# Mutating a minibinder against a Rieske iron-sulfur protein

The target was a Rieske (2Fe-2S) protein from a Nitrospirota bacterium, or possibly one domain of it. Its binding site consisted largely of loops, with arginines around a patch of proline, methionine and histidine.

Target sequence: MRRARRAAEVQGVQPAGRDCHRQALGVCRVIFLAKAAEIPDGARKLIQVNGISVALFHHEGRFYALNNACPHRQGPLIRGVLESWGEGPVCAVRCPMHGWKFDLATGDSHGRPENATVYPLIRQNDELYIEL

Starting binder, 76 residues: LRYLFDSLPFNKNGEVTAKDLARALLPIVEEILKKNPGDQEAKDNFEFGKEMSQNPEELYDKEFARMIFDDYLSQQ

All structures and binding effects described here were computed, and none was measured.

In the starting model, the binder's Phe48 (helix 3) and Phe64 and Ile68 (helix 4) covered the target's Pro96 to Gly99 stretch. Binder residues Asp44, Glu51, Asp61 and Asp71 formed salt bridges with target residues Arg112, Arg94, Arg79 and Arg73, respectively. Each mutant was made from, and compared with, the working design, meaning the best one up to that point.

## D44V

D44V was predicted to be strongly deleterious. Asp44 on helix 3 had paired with the target's Arg112, and the mutant could not be placed reliably on the target. Valine has no charge to offer an arginine, which probably contributed.

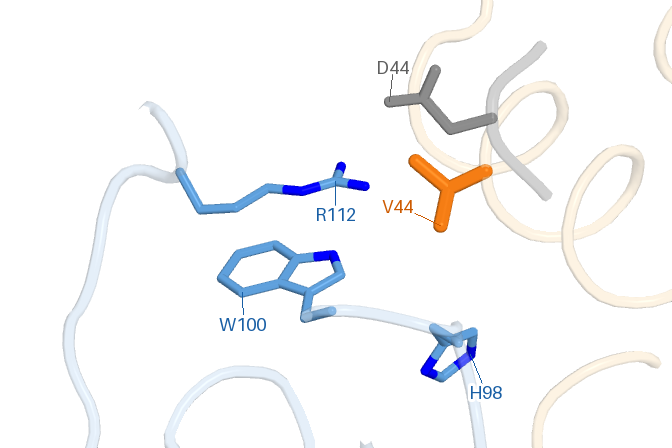
D44V beside target His98, Trp100 and Arg112, with the old side chain gray, the new one orange and target residues blue. Each close-up shows one of several predicted models, with close polar atoms joined by dashes; some don't hold up in repeat predictions, and the text doesn't count them.

## D71W+S74Q

D71W+S74Q was predicted to bind far more weakly. On helix 4, Asp71 had bridged to the target's Arg73, hydrogen-bonded to His98 and rested against Met97, while Ser74 only grazed Arg73. No dependable binding mode emerged. Swapping a small acid for a bulky indole was the likelier cause, though the mutations were not separated.

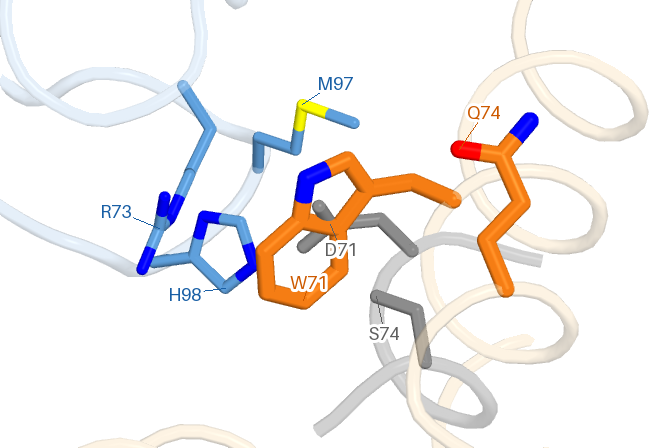
D71W+S74Q with target Arg73, Met97 and His98.

## D44Y

With D44Y, the modelled interaction got much weaker. The binder's position again became uncertain. A large aromatic had fared as poorly as a small branched residue, suggesting that the negative charge facing the target's Arg112 was what both lacked.

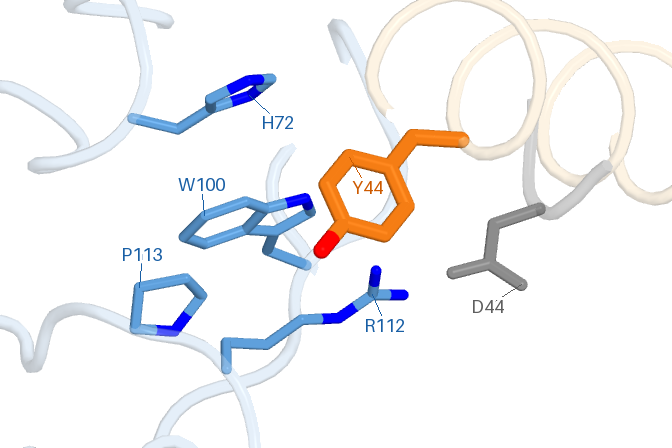
D44Y near target His72, Trp100, Arg112 and Pro113.

## I68M+D71I

I68M+D71I scored far below the working design. Ile68 had leaned on the target's Met97, and the mutant gave no trustworthy complex for comparison. Isoleucine cannot reproduce the polar bonds of binder Asp71, although the more flexible methionine at 68 may also have mattered.

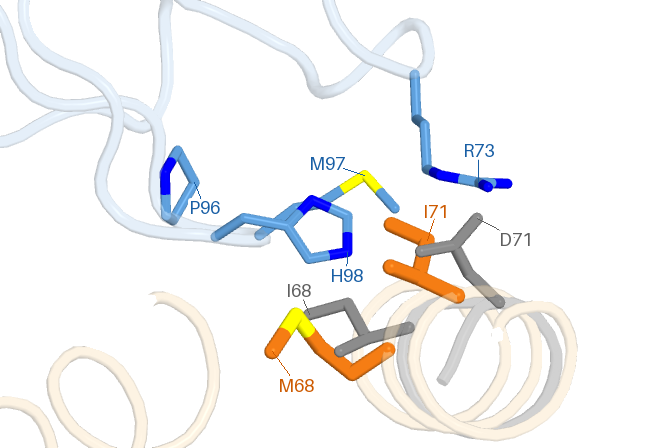
I68M+D71I laid onto the earlier design's pose, with target Arg73, Pro96, Met97 and His98.

## E51D

E51D was expected to hurt badly. Glu51 on helix 3 had reached the target's Arg94, and the mutant lacked a well-defined docking position. Aspartate keeps the charge but is one methylene shorter, so reach may have been a factor, though that hardly explained so large a drop.

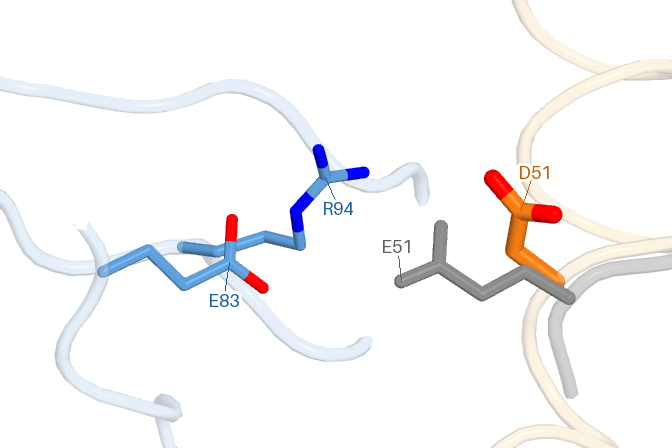
E51D overlaid on the earlier design's pose, near target Glu83 and Arg94.

## N45L+F64S

N45L+F64S was predicted to be highly deleterious. Asn45 had only brushed the target's His98, whereas Phe64 sat among Pro76, Arg79, Pro96 and Met97. The mutant's placement was unreliable. A small, polar serine would plausibly leave that largely nonpolar patch uncovered, but the leucine could have shared the blame.

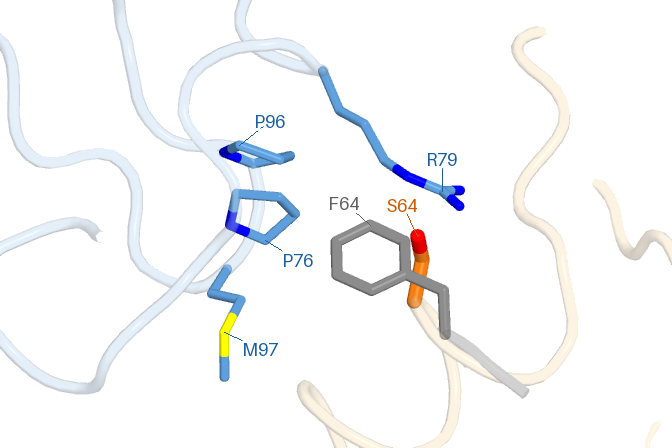
F64S superimposed on the earlier design's pose, with target Pro76, Arg79, Pro96 and Met97.

## D44E+N45D

D44E+N45D was predicted to bind more weakly. Glu44 kept the salt bridge to the target's Arg112, Asp45 settled against His98, and binder Glu63 gained a bridge to Arg79. However, binder Tyr60 left the target's Pro96, and Tyr72 and Gln75 lost their hydrogen bonds to the target. Retaining an acid may explain why the penalty was milder than with valine or tyrosine at 44.

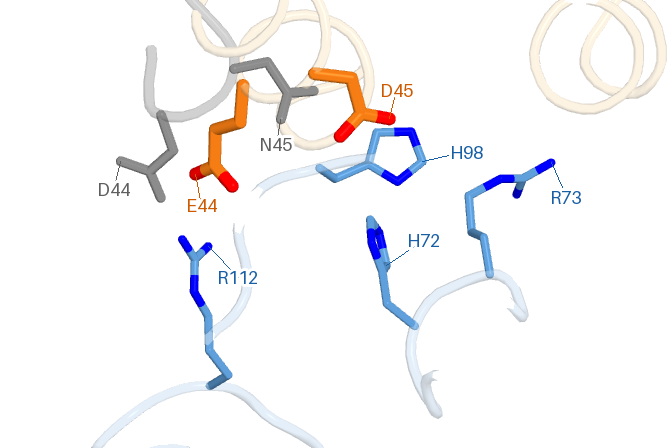
D44E+N45D with target His72, Arg73, His98 and Arg112.

## N45F+F64W

For N45F+F64W, the modelled interaction got far weaker. No credible arrangement of the complex was found. Both side chains grew, so crowding near the target's His98 or its Pro76 and Pro96 patch was a reasonable guess.

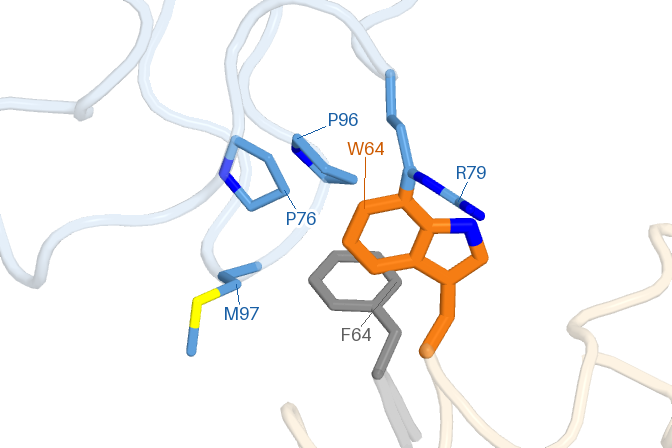
F64W among target Pro76, Arg79, Pro96 and Met97.

## F48Y

F48Y was predicted to be beneficial and entered the working design. The helix 3 ring stayed against the target's Pro96, His98 and Gly99, exchanged Met97 for Arg94, and gained a hydrogen bond to the Pro96 backbone. Tyrosine apparently suited this spot by adding a hydroxyl while preserving aromatic packing. Elsewhere, binder Met67 picked up the target's Met97, and binder Tyr60 lost touch with Pro96.

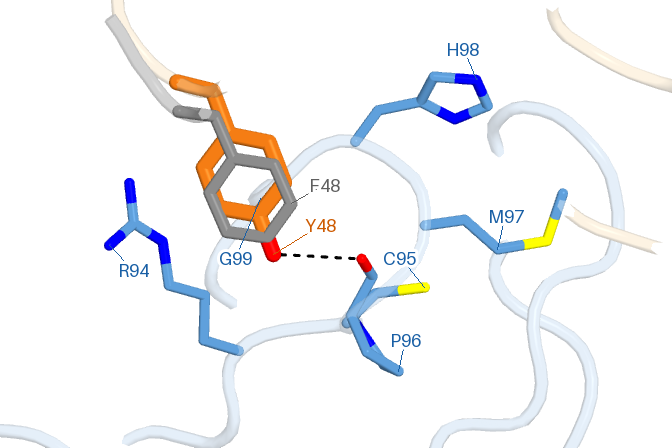
F48Y against the target stretch from Arg94 to Gly99.

## E58R

E58R scored far below the new working design. In a binder loop, Glu58 had scarcely reached the target's Val81. Arg58 lay against that valine and hydrogen-bonded to the Arg79 backbone. Binder Asp44 added packing with the target's Arg112, while binder Tyr72 lost its bond to the Met97 backbone. These contacts did not account for the size of the drop.

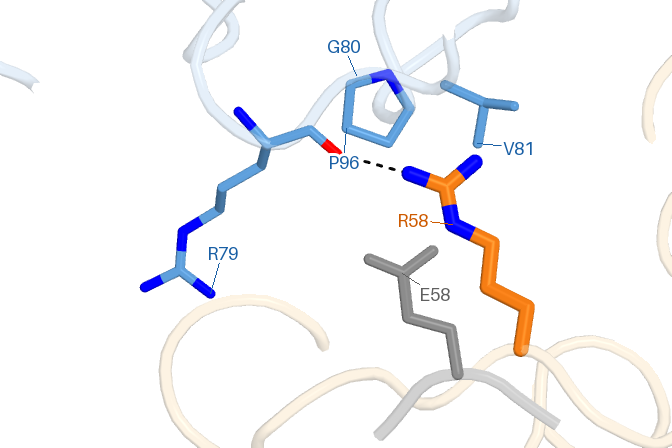
E58R with target Arg79, Gly80, Val81 and Pro96.

## E58R+F64L

E58R+F64L was predicted to bind more tightly, and both mutations were kept. Arg58 made the same contacts as before, and Leu64 met the target's Pro76, Arg79 and Pro96, just as the phenylalanine had. Binder Tyr48 lost its packing and hydrogen bond with Pro96, and binder Glu51 lost its bridge to Arg94.

Comparison with E58R alone showed that F64L made the difference when Arg58 was present. Perhaps the smaller leucine let both residues fit around the target's Arg79, but F64L was never tried by itself.

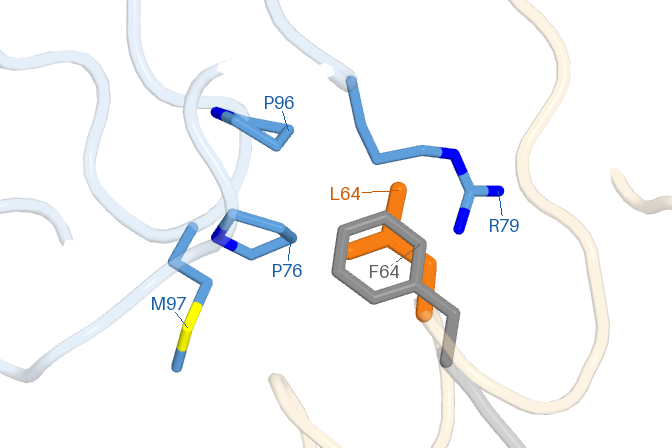
F64L beside target Pro76, Arg79, Pro96 and Met97.

## E51D+D71H

E51D+D71H was expected to hurt severely. Glu51 had by then only skimmed the target's Arg94, and Asp51 made no lasting contact. His71 still touched the target's Met97 and hydrogen-bonded to His98, but no longer engaged Arg73, which paired with binder Glu41 instead. Binder Leu64 and Gln75 also lost some packing. Removing the charge at 71 seemed a likely cause, although E51D had been predicted to be damaging by itself earlier.

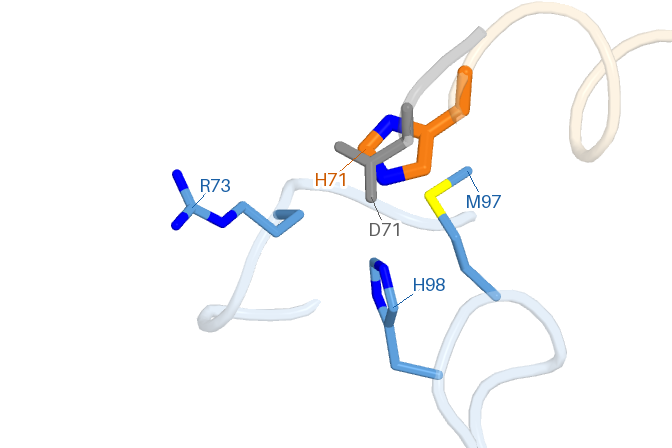
D71H next to target Arg73, Met97 and His98.

## N11D

N11D was predicted to be neutral and was not retained. Neither side chain at this binder loop position contacted the target consistently, so the added charge presumably had no partner there.

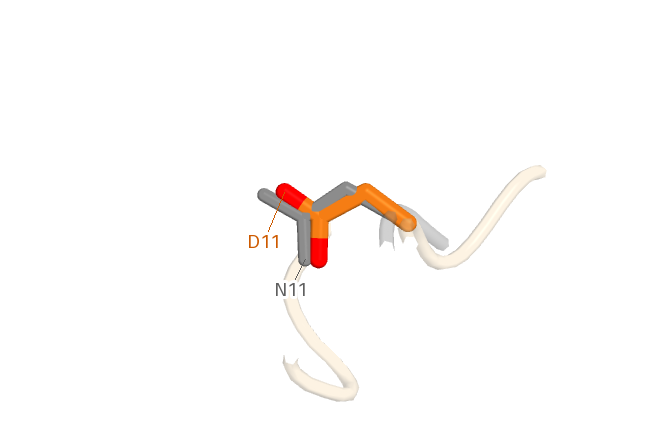
N11D, with no target residue close enough to draw.

## S7L

With S7L, the modelled interaction got stronger, and the mutation was carried forward. Neither serine nor leucine at this helix 1 position held a contact with the target. Even so, binder Tyr72 and Gln75 regained hydrogen bonds to the target's Met97 backbone and His98, respectively. Leucine favors helices and may have steadied the binder's fold, an indirect effect that the contacts could not confirm.

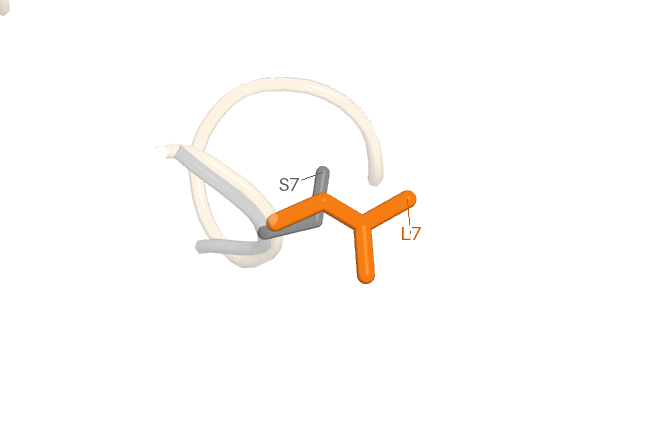
S7L, with no target residue within drawing distance.

## N45D+R58V

N45D+R58V was predicted to be deleterious. Asp45, like the asparagine, stayed at the fringe of the target's His98. Val58 gave up the bond to the target's Arg79 backbone and most contact with Val81, probably because it is short and nonpolar. Binder Tyr60 gained packing and a hydrogen bond with Pro96, but Tyr72 and Gln75 lost their hydrogen bonds. Those losses also accompanied the earlier N45D mutant, so either mutation could have been responsible.

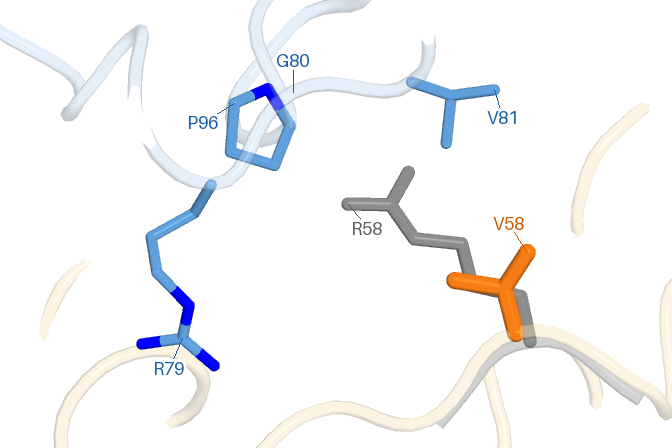
R58V near target Arg79, Gly80, Val81 and Pro96.

## Y48F+D71Y

Y48F+D71Y was predicted to bind much more weakly. Phe48 shifted from the target's Arg94 to Met97. Tyr71 lay against the target's Arg73, Met97 and His98 without the aspartate's salt bridge or hydrogen bond. Binder Met67, Tyr72 and Ser74 lost contacts, while Glu41 and Tyr60 gained some. Packing seemed a poor substitute for the acid at 71, though undoing F48Y may have added to the cost.

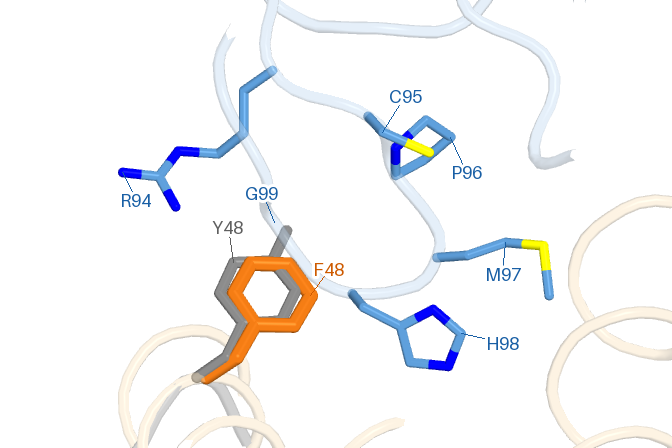
Y48F alongside target residues Arg94 to Gly99.

## Y72V

Y72V scored about level with the working design and was not adopted. Tyr72 on helix 4 had bonded to the target's Met97 backbone and rested on His98, whereas valine made no stable contact. Binder Met67 and Gln75 lost contacts too. Binder Tyr48 recovered its bond to the Pro96 backbone, which may have compensated.

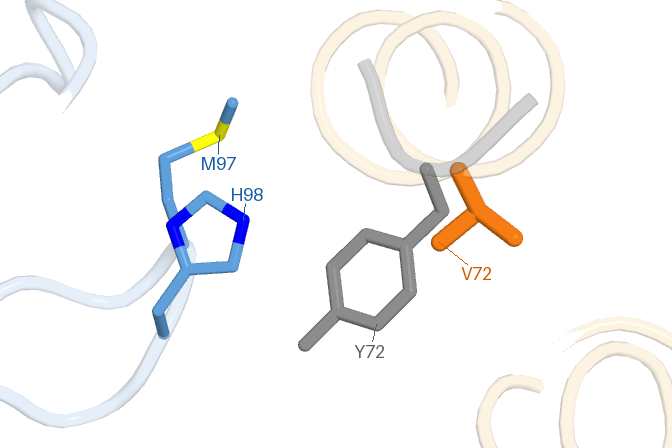
Y72V with target Met97 and His98.

## M67F

M67F was predicted to be neutral, so Met67 stayed. Both side chains reached from helix 4 to the target's Pro76 and Met97, suggesting that either sizeable nonpolar group could cover this surface.

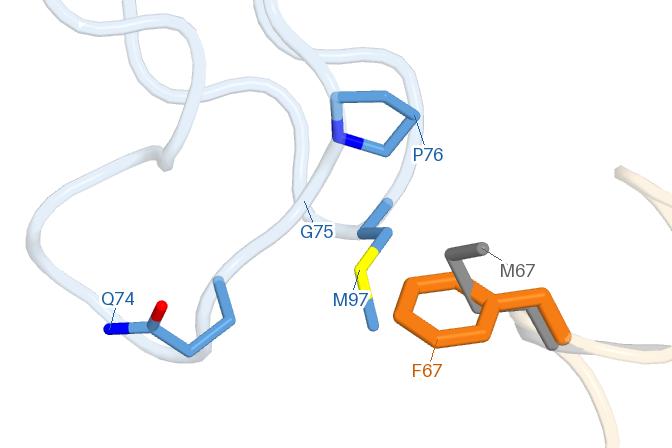
M67F beside target Gln74, Gly75, Pro76 and Met97.

## The final design

The best design carried S7L+F48Y+E58R+F64L. It was predicted to bind far more tightly than the start, with a confidently modelled interface.

Final sequence: LRYLFDLLPFNKNGEVTAKDLARALLPIVEEILKKNPGDQEAKDNFEYGKEMSQNPERLYDKELARMIFDDYLSQQ

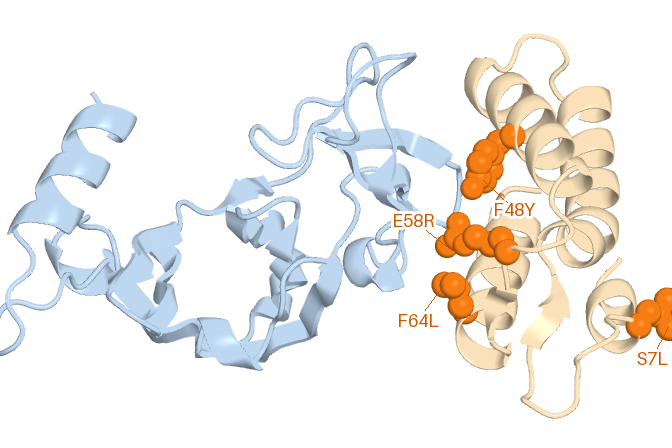
The final complex, with the target pale blue, the binder pale orange and side chains that differ from the start as orange spheres.

## What this target wants from a binder

The predictions favored a nonpolar center bordered by acids. On the binder, that meant Asp44 facing the target's Arg112, and Asp71 engaging Arg73 and His98. Binder Asp61 and Glu41 also held the target's Arg79 and His72, respectively, but were never varied.

In the center, the models preferred tyrosine at binder position 48, with Leu64, Ile68 and either methionine or phenylalanine at 67 covering the target's Pro76, Pro96 and Met97. Binder Arg58 was favored only alongside Leu64. Leu7 was expected to help from outside the interface, while Tyr72 appeared replaceable.

The predictions argued against removing the acid at 44 or 71, although 71 was only changed in pairs, and against shortening Glu51. Serine or tryptophan at 64 and substitutions at 45 also looked unfavorable, again on the evidence of double mutants alone.